# Supplementary note: a minibinder for a TNase-like domain

The target is a TNase-like domain-containing protein from Hymenobacter.

Target sequence: MLTGSSAAAGSPGSGTDEPRTETGRVVRVIDGDTYDVLSGGRLLRVRLTGADAPELGQPYGRQVADSVRRLLTPRQLVALTLQGQDLYGRALATIALLPGTGKLPAVALDSLLVARGWAWAWAPRHKVPRLAAVQQQAQRQGRGLWHCSPAVPPSIWRNLSAAGKRRYASGCPR

Starting binder sequence: DIEEVIDELSDEVFEAFVRIIEDHPDKLARISADEDALTIKFPDVEIVLNIADPGDVKIKRLR

A model of the two together, with the target as the first chain:
């Protein structure tokens, strides 16, 4: 059963504007935090907020993308809460997985990715304090990307020179 | 509702739809459907996919 109470608890914001929430179906996973989602007859390239997954070319990036594809199976029903658009035309959104059978509660995708070690806790406009402890636990347990040494955040990786990227590419031996 | 149509497609037709999306990277698309076909409209091309026959694809350039 979906609960509206979790949405109400998560957004103390300015208090006057309501973020737009709509349903959609996952068409494909581009990488660990970027997906094509069909919603309202529009094909949206969605960038998940709350989580920052390794880039496809970054250590562990392909493994995360493959794991997310097994989680976000074709046509997976989701709830999108749209938060804007980035410079590349991607829809910035939080995402909750909606159960197809109606038996399971909605699952916040950013929390799930961070808990499994598939992403850093991240948001474009503010800290994600609710996920800091979740990330720390994943780090202590060596989950997912936390098996790599060092685990280089995507924002740092993206700005490395070619030599810098080669230096860190061997940091994830498995 | 287009989302329900997508959910009810055969796997073959859905895979054909995904291939069409993959063949037009980084283009905005609108999708609509009737009983017989899925229409995928990009800014420069419209593609009509037969729901009963995924090999039956019609392409119309919009320019």
């Amino acid at each position: 059963m979906l609960t509206g109470s979790s949405a109400a608890a998560g957004s103390p914001g300015s208090g006057t504007d309501e973020p737009r929430t709509e349903t959609g179906r996952v068409v494909r996973v581009i990488d660990g935090d970027t997906y094509d989602v069909l919603s309202g007859g529009r094909l949206l390239r969605v960038r998940l907020t709350g989580a920052d997954a390794p880039e496809l070319g970054q250590p562990y990036g392909r493994q995360v993308a493959d794991s997310v594809r097994r989680l976000l199976t074709p046509r997976q029903l989701v709830a999108l809460t749209l938060q804007g658009q980035d410079l590349y035309g991607r829809a910035l959104a939080t995402i909750a997985l909606l159960p197809g059978t109606g038996k399971l509660p909605a699952v916040a995708l950013d929390s799930l990715l961070v808990a499994r070690g598939w992403a850093w806790a991240w948001a474009p406009r503010h800290k994600v304090p609710r996920l800091a402890a979740v990330q720390q636990q994943a780090q202590r347990q060596g989950r997912g990307l936390w098996h790599c040494s060092p685990a280089v955040p995507p924002s740092i990786w993206r700005n490395l020179s070619a030599a810098g990227k080669r230096r860190y590419a061997s940091g994830c031996p498995r | 509702d287009i989302e329900e149509v997508i959910d009810e497609l055969s796997d073959e037709v859905f895979e054909a739809f995904v291939r069409i999306i993959e063949d037009h990277p980084d283009k905005l698309a609108r999708i609509s459907a009737d009983e017989d076909a899925l229409t995928i409209k990009f800014p420069d091309v419209e593609i009509v996919l037969n729901i009963a026959d995924p090999g039956d694809v019609k392409i119309k350039r919009l320019r």

No laboratory measurement supports anything below: the structures and the effects of every change are computed predictions.

## The two helices and strand 1

Step 1 tries Ile6Phe/Ile21Val, one swap on each of the binder's first two helices. The pair ranks far worse. In the starting design, Ile6 lies against the target's Leu38 and Arg75, and its backbone hydrogen-bonds to Arg75; Ile21 covers the target's Leu43. With both swaps the model finds no trustworthy placement, so no new contacts can be read. Phenylalanine may be too large for the space Ile6 fills, but the pair does not isolate it. The starting design remains the best design so far.

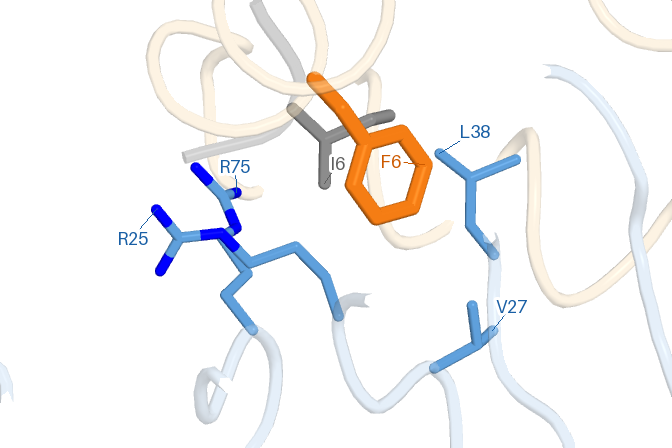
Ile6Phe in close-up, with the old side chain gray, the new one orange and target residues Arg25, Val27, Leu38 and Arg75 blue. The close-ups each come from a single predicted structure, whose polar contacts are dashed; the text follows the consensus of the predictions, so the two can differ.

Step 2 combines Glu3Asp/Leu9Val/Glu22Arg/Ile31Gln. It is strongly disfavored by the calculation. Glu3, on helix 1, hydrogen-bonds through its side chain to the target's Thr23 and the backbone of Gly40, and through its own backbone to Arg25. Leu9 offers a backbone hydrogen bond to Arg75, Glu22 forms a salt bridge with Arg28, and Ile31 on strand 1 meets Leu38 and Leu43. The variant's pose is too uncertain to show what replaces these. Arg22 would probably repel the target's Arg28, though three other swaps share the blame. None is kept.

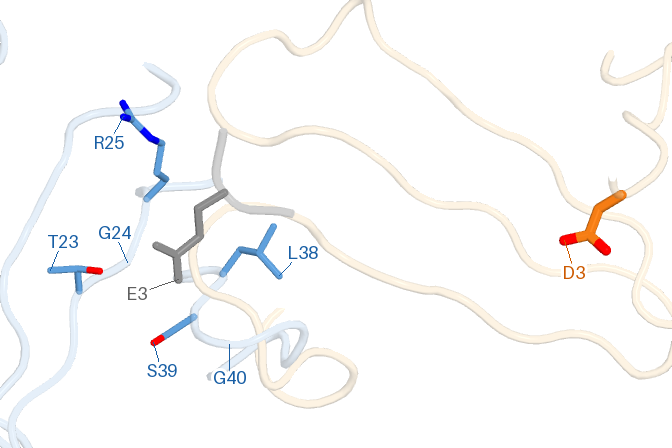
Glu3Asp laid onto the earlier design's pose, near target residues Thr23, Gly24, Arg25, Leu38, Ser39 and Gly40.

Step 3 makes Glu3Pro/Phe14Arg. By the score it is far inferior to the best design so far. Phe14, on helix 2, rests on the target's Pro74 and Arg75, while Glu3 holds the hydrogen bonds described above. No reliable pose emerges for the pair. Proline's side chain cannot hydrogen-bond, which probably costs Glu3's link to Gly40, but the effect of Arg14 cannot be separated. Both swaps are dropped.

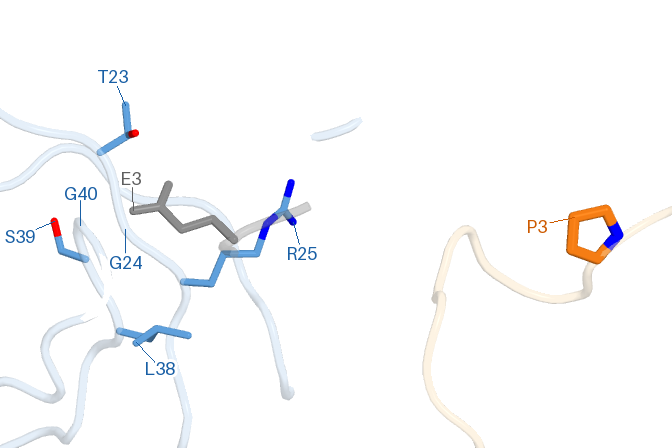
Glu3Pro laid onto the earlier design's pose, near target residues Thr23, Gly24, Arg25, Leu38, Ser39 and Gly40.

## Salt bridges and greasy contacts

Step 4 brings in Ile6Leu/Glu8Asp/Ile21Thr/Asp26Glu. The set ranks worse, though the pose holds. Leu6 keeps Leu38 and its backbone bond to Arg75 but no longer lies against Arg75. Residue 8 only grazes Arg75 before and after. Thr21 still meets Leu43 and gains hydrogen bonds to the target's Arg28, while Glu26 loses the salt bridge that Asp26, in a loop, made with Arg45. Elsewhere, Glu3 loses its bond to Thr23. Threonine is more polar than isoleucine, so it may suit Leu43 less well; the four swaps cannot be told apart. The best design so far is unchanged.

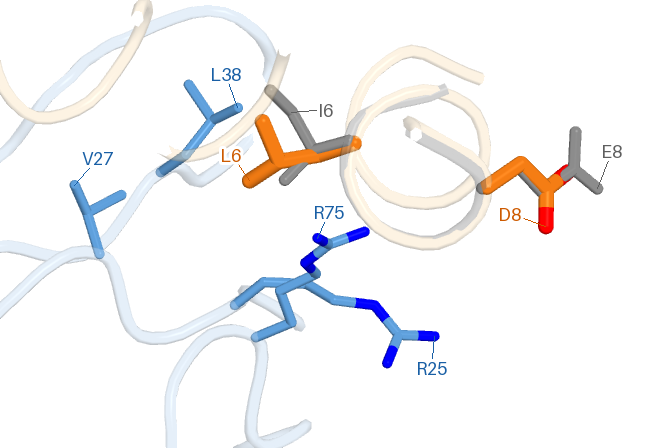
Ile6Leu and Glu8Asp, near target residues Arg25, Val27, Leu38 and Arg75.

Step 5 tests Asp11Asn/Ala29Met. The calculation puts it far behind. Asp11, at helix 2, forms a salt bridge with the target's Arg75. Ala29, on strand 1, nestles against Leu43 and shares a backbone-to-backbone hydrogen bond with it. The variant has no dependable pose. Asparagine is neutral and cannot keep the salt bridge, a likely part of the loss, though Met29 may contribute. Neither swap is carried forward.

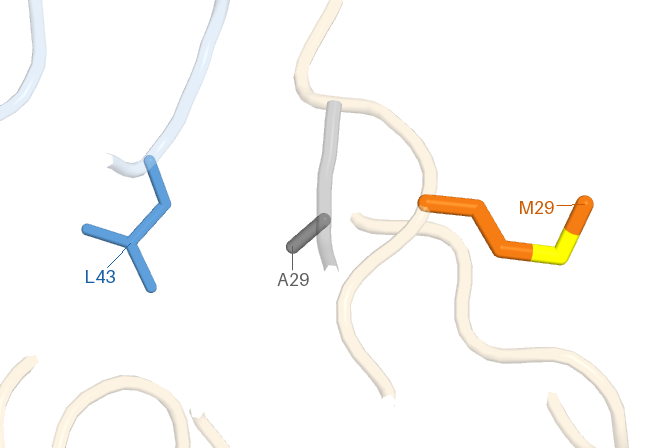
Ala29Met laid onto the earlier design's pose, near target residue Leu43.

Step 6 pairs Asp7Gln/Phe17Trp. A large predicted loss follows. Asp7, on helix 1, forms a salt bridge with the target's Arg25 and a backbone hydrogen bond to Arg75; Phe17, on helix 2, covers Val27. Again the binder cannot be placed with confidence. Tryptophan is bulkier than phenylalanine and may fit poorly against Val27, but Gln7 changes at the same time. The earlier residues stay.

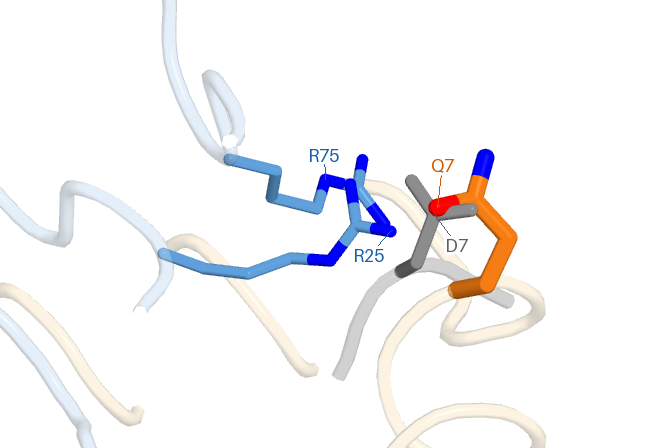
Asp7Gln laid onto the earlier design's pose, near target residues Arg25 and Arg75.

Step 7 introduces Glu3Arg/Phe17Met/Glu22Ile/Ile31Phe. It ranks far worse. These positions serve Gly40, Val27, Arg28 and the Leu38/Leu43 surface of the target, in that order, and the model gives no firm view of any replacement. Isoleucine has no charge to pair with Arg28, one plausible cost among four. All four swaps are discarded.

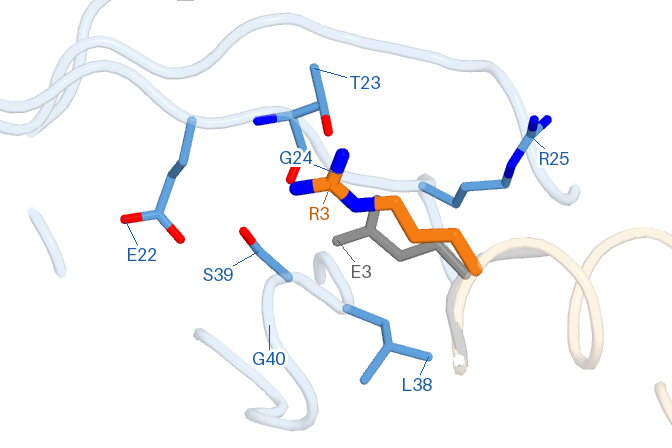
Glu3Arg laid onto the earlier design's pose, near target residues Glu22, Thr23, Gly24, Arg25, Leu38, Ser39 and Gly40.

## Around Arg25 and Arg75

Step 8 makes Asp1Ser/Asp7Tyr. The pair is favored by the calculation. Residue 1 has no steady target contact in either version. Tyr7 gives up the salt bridge with the target's Arg25 but still lies against it, and keeps its backbone bond to Arg75. Nearby, Glu3 loses Thr23 and settles against Ser39. Tyrosine's aromatic ring can sit well against arginine, which may outweigh the lost charge pair, although Ser1 is not ruled out as a contributor. Both swaps enter the best design so far.

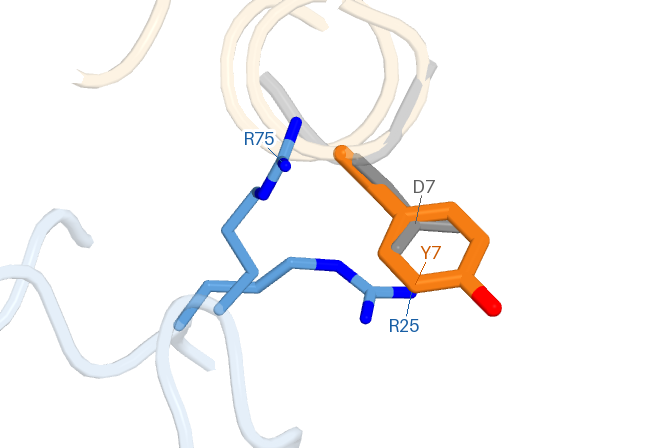
Asp7Tyr, near target residues Arg25 and Arg75.

Step 9 applies Tyr7Asp/Ala29Ile. By the score it is far inferior. The first swap restores the original Asp7; the second enlarges the small residue beside the target's Leu43. The resulting pose cannot be trusted. Isoleucine may crowd Leu43 where alanine fits, but the trial does not separate it from the loss of Tyr7. Tyr7 and Ala29 remain.

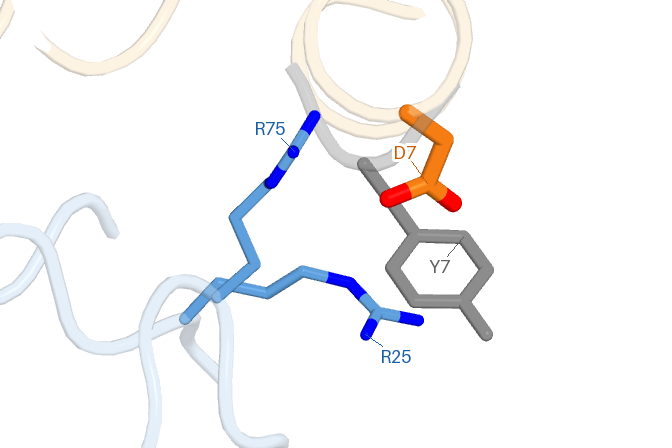
Tyr7Asp laid onto the earlier design's pose, near target residues Arg25 and Arg75.

Step 10 changes Ile2Trp/Leu9Ala/Asp11Gln/Ile31Pro. The prediction is heavily against it. Ile2 and Ile31 both lie against the target's Leu38, and Ile31 also shares a backbone hydrogen bond with Gly41. Leu9 and Asp11 hold Arg75, by backbone and by salt bridge. No clear pose survives. Glutamine, being neutral, cannot replace Asp11's salt bridge, but any of the four could be responsible. Nothing is adopted.

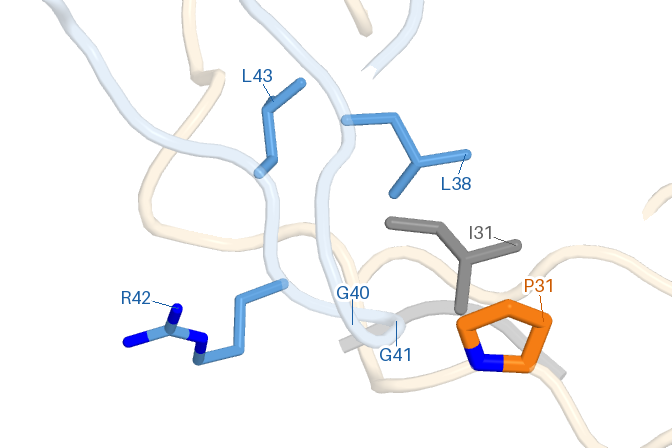
Ile31Pro laid onto the earlier design's pose, near target residues Leu38, Gly40, Gly41, Arg42 and Leu43.

Step 11 tries Tyr7Glu/Asp26Arg. It ranks worse. Glu7 stays against the target's Arg25, adds a salt bridge there and keeps the backbone bond to Arg75. Arg26, however, has no steady contact where Asp26 paired with Arg45. Placing a positive charge near Arg45 is probably unhelpful, though the loss of Tyr7 may matter too. The best design so far keeps Tyr7 and Asp26.

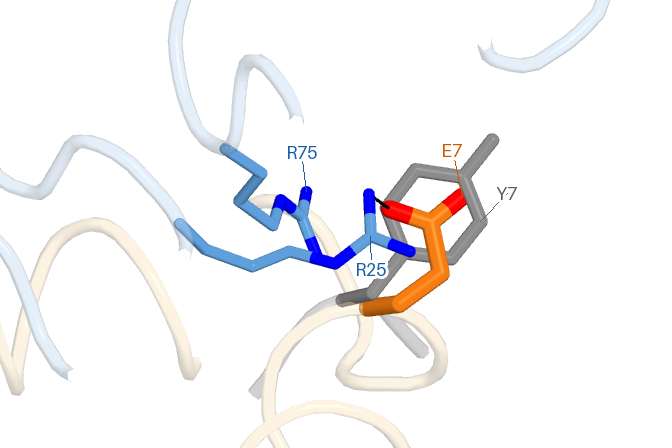
Tyr7Glu, near target residues Arg25 and Arg75.

Step 12 makes Tyr7His/Val18Ile. The result is a large predicted loss. Yet His7 retains Tyr7's listed contacts with Arg25 and Arg75, and Ile18, on helix 2, sits more firmly against the target's Val27 than Val18 did. Asp26 loses its salt bridge with Arg45. These contacts do not account for so large a drop. Both swaps are rejected.

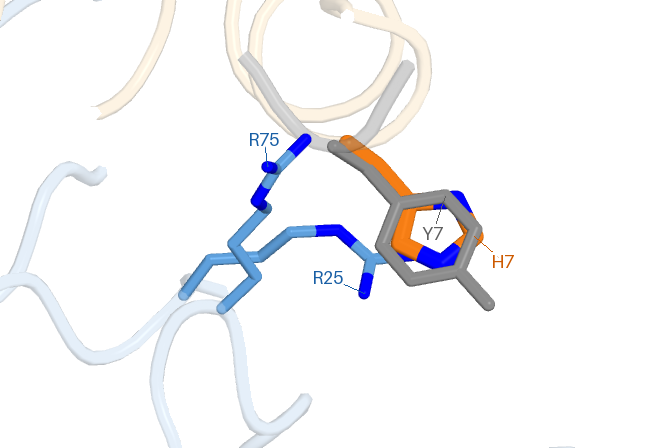
Tyr7His, near target residues Arg25 and Arg75.

## The loop, strand 1 and helix 2

Step 13 combines Asp26Gly/Ile31Val. The pair is superior by the score. Gly26 only brushes the target's Arg45, so the salt bridge is gone. Val31 keeps both its place against Leu38 and its backbone bond with Gly41. Valine is smaller than isoleucine but still greasy, which fits the retained contact; the contacts do not explain the gain itself. Gly26 and Val31 are carried forward.

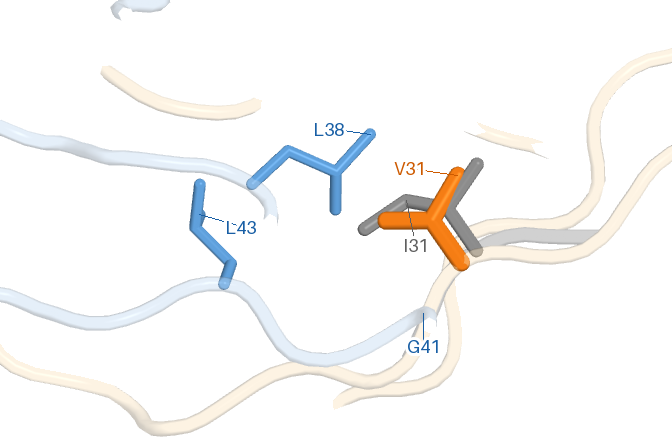
Ile31Val, near target residues Leu38, Gly41 and Leu43.

Step 14 tests Glu22Tyr/Arg30Asp. It is disfavored by the calculation. Tyr22 reaches more of the target, touching Val27, Arg28, Asp36 and Leu43 and hydrogen-bonding to Asp36, but gives up Glu22's salt bridge with Arg28. Arg30, on strand 1, lies against Arg42 despite their like charges; Asp30 merely skims Gly41. Phe17 also leaves Val27. Aspartate is shorter than arginine, which may be why it misses Arg42, but neither swap can be blamed alone. Glu22 and Arg30 stay.

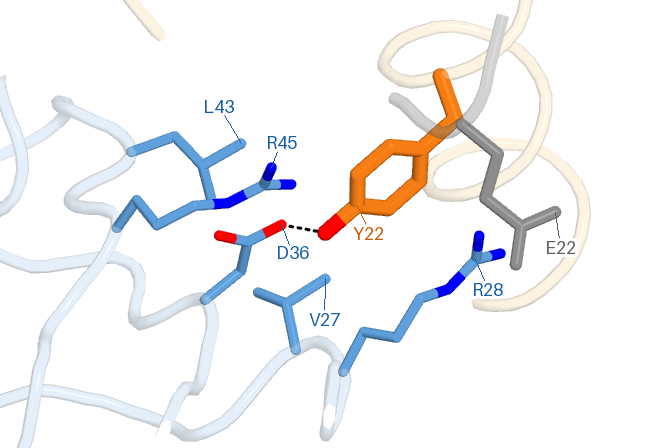
Glu22Tyr, near target residues Val27, Arg28, Asp36, Leu43 and Arg45.

Step 15 applies Tyr7Asp/Ser10Asp/Asp11Tyr/Val18Leu. It ranks far worse. Tyr7 and Asp11 are the established partners of Arg25 and Arg75, whereas Ser10 and Val18 make only marginal contact with the target. The new arrangement cannot be read reliably. Tyrosine at 11 carries no negative charge for Arg75, a probable cost, with three other changes alongside. The set is abandoned.

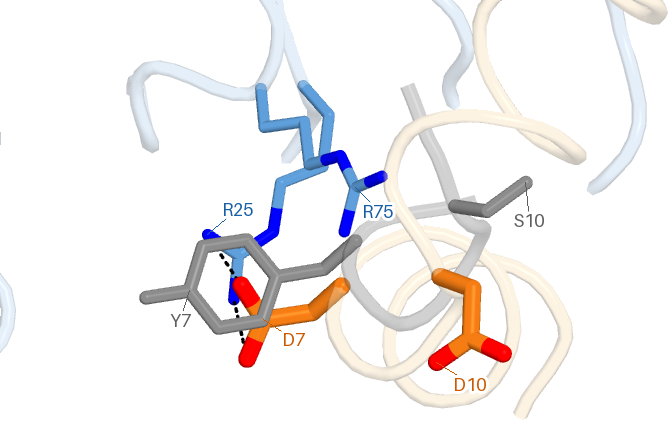
Tyr7Asp and Ser10Asp, near target residues Arg25 and Arg75.

Step 16 makes Ser10Trp/Phe14Glu. The score falls a long way. Phe14 now covers the target's Val27, Pro74 and Arg75, and Ser10, in the loop before it, just reaches Arg75. The pose is lost to uncertainty. Glutamate lacks the greasy ring that suits Val27 and Pro74, though the much larger Trp10 could also disrupt the fit. Ser10 and Phe14 are retained.

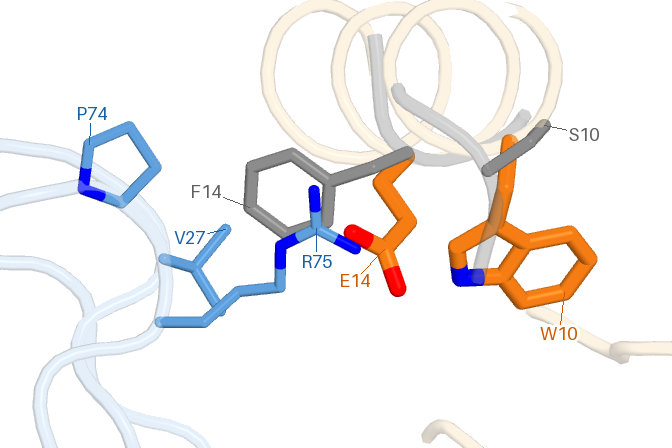
Phe14Glu and Ser10Trp laid onto the earlier design's pose, near target residues Val27, Pro74 and Arg75.

Step 17 introduces Ile21Val/Leu28Ser/Arg30Tyr/Val48Thr. The set ranks better. Val21 still covers the target's Leu43, Ser28 touches it as lightly as Leu28 did, and residue 48 has no steady contact either way. Tyr30 stays against Arg42 without a like charge beside it, a plausible source of the gain, though the swaps are not isolated. All four are kept.

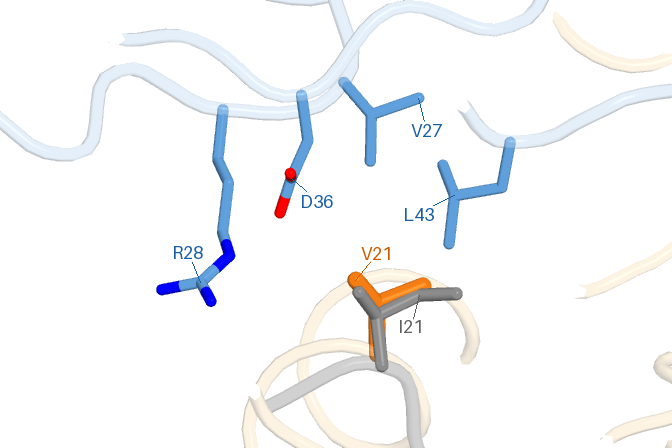
Ile21Val, near target residues Val27, Arg28, Asp36 and Leu43.

## The overall best design

The design from step 17 is the best overall and is predicted to be far better than the start. It carries Asp1Ser/Asp7Tyr/Ile21Val/Asp26Gly/Leu28Ser/Arg30Tyr/Ile31Val/Val48Thr.

Final binder sequence: SIEEVIYELSDEVFEAFVRIVEDHPGKSAYVSADEDALTIKFPDVEITLNIADPGDVKIKRLR

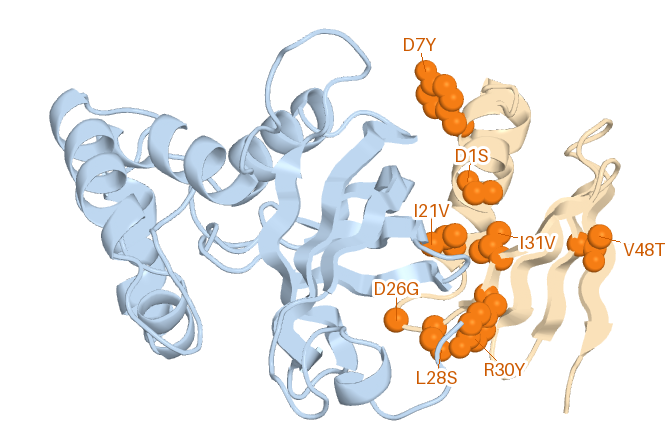
The whole final complex, with the target pale blue, the binder pale orange and the side chains that differ from the start as orange spheres.

## What this target wants from a binder

Every swap was tried in company, so these lessons are what the predictions favor, not proven rules.

The target's Leu38 and Leu43 call for modest, greasy side chains. Ile2, Ile6 and Val31 serve Leu38; Val21 and the small Ala29 serve Leu43. Sets that put larger residues at 6, 29 or 31 all fared far worse. Phe14 and Phe17 cover Pro74, Arg75 and Val27, and no set replacing either did well.

The target's arginines want different partners. Asp11 pairs with Arg75, and every set with a neutral residue there lost heavily. Glu22 remains the best choice tried beside Arg28, although the final model shows contact without a salt bridge. Tyrosine is favored against Arg25 and Arg42, at positions 7 and 30. The salt bridge from position 26 to Arg45 appears dispensable.

Glu3 deserves protection: its side chain bonds to the backbone of Ser39, Gly40 and Gly41, and aspartate, proline and arginine all appeared only in sets that failed badly. Leu9 contributes a backbone bond to Arg75, and both sets that altered it lost heavily.

Avoid extra positive charge near the arginines, proline at 3 or 31, and bulk beside Leu43. More contacts alone are a poor guide, as Tyr22 and Ile18 suggest.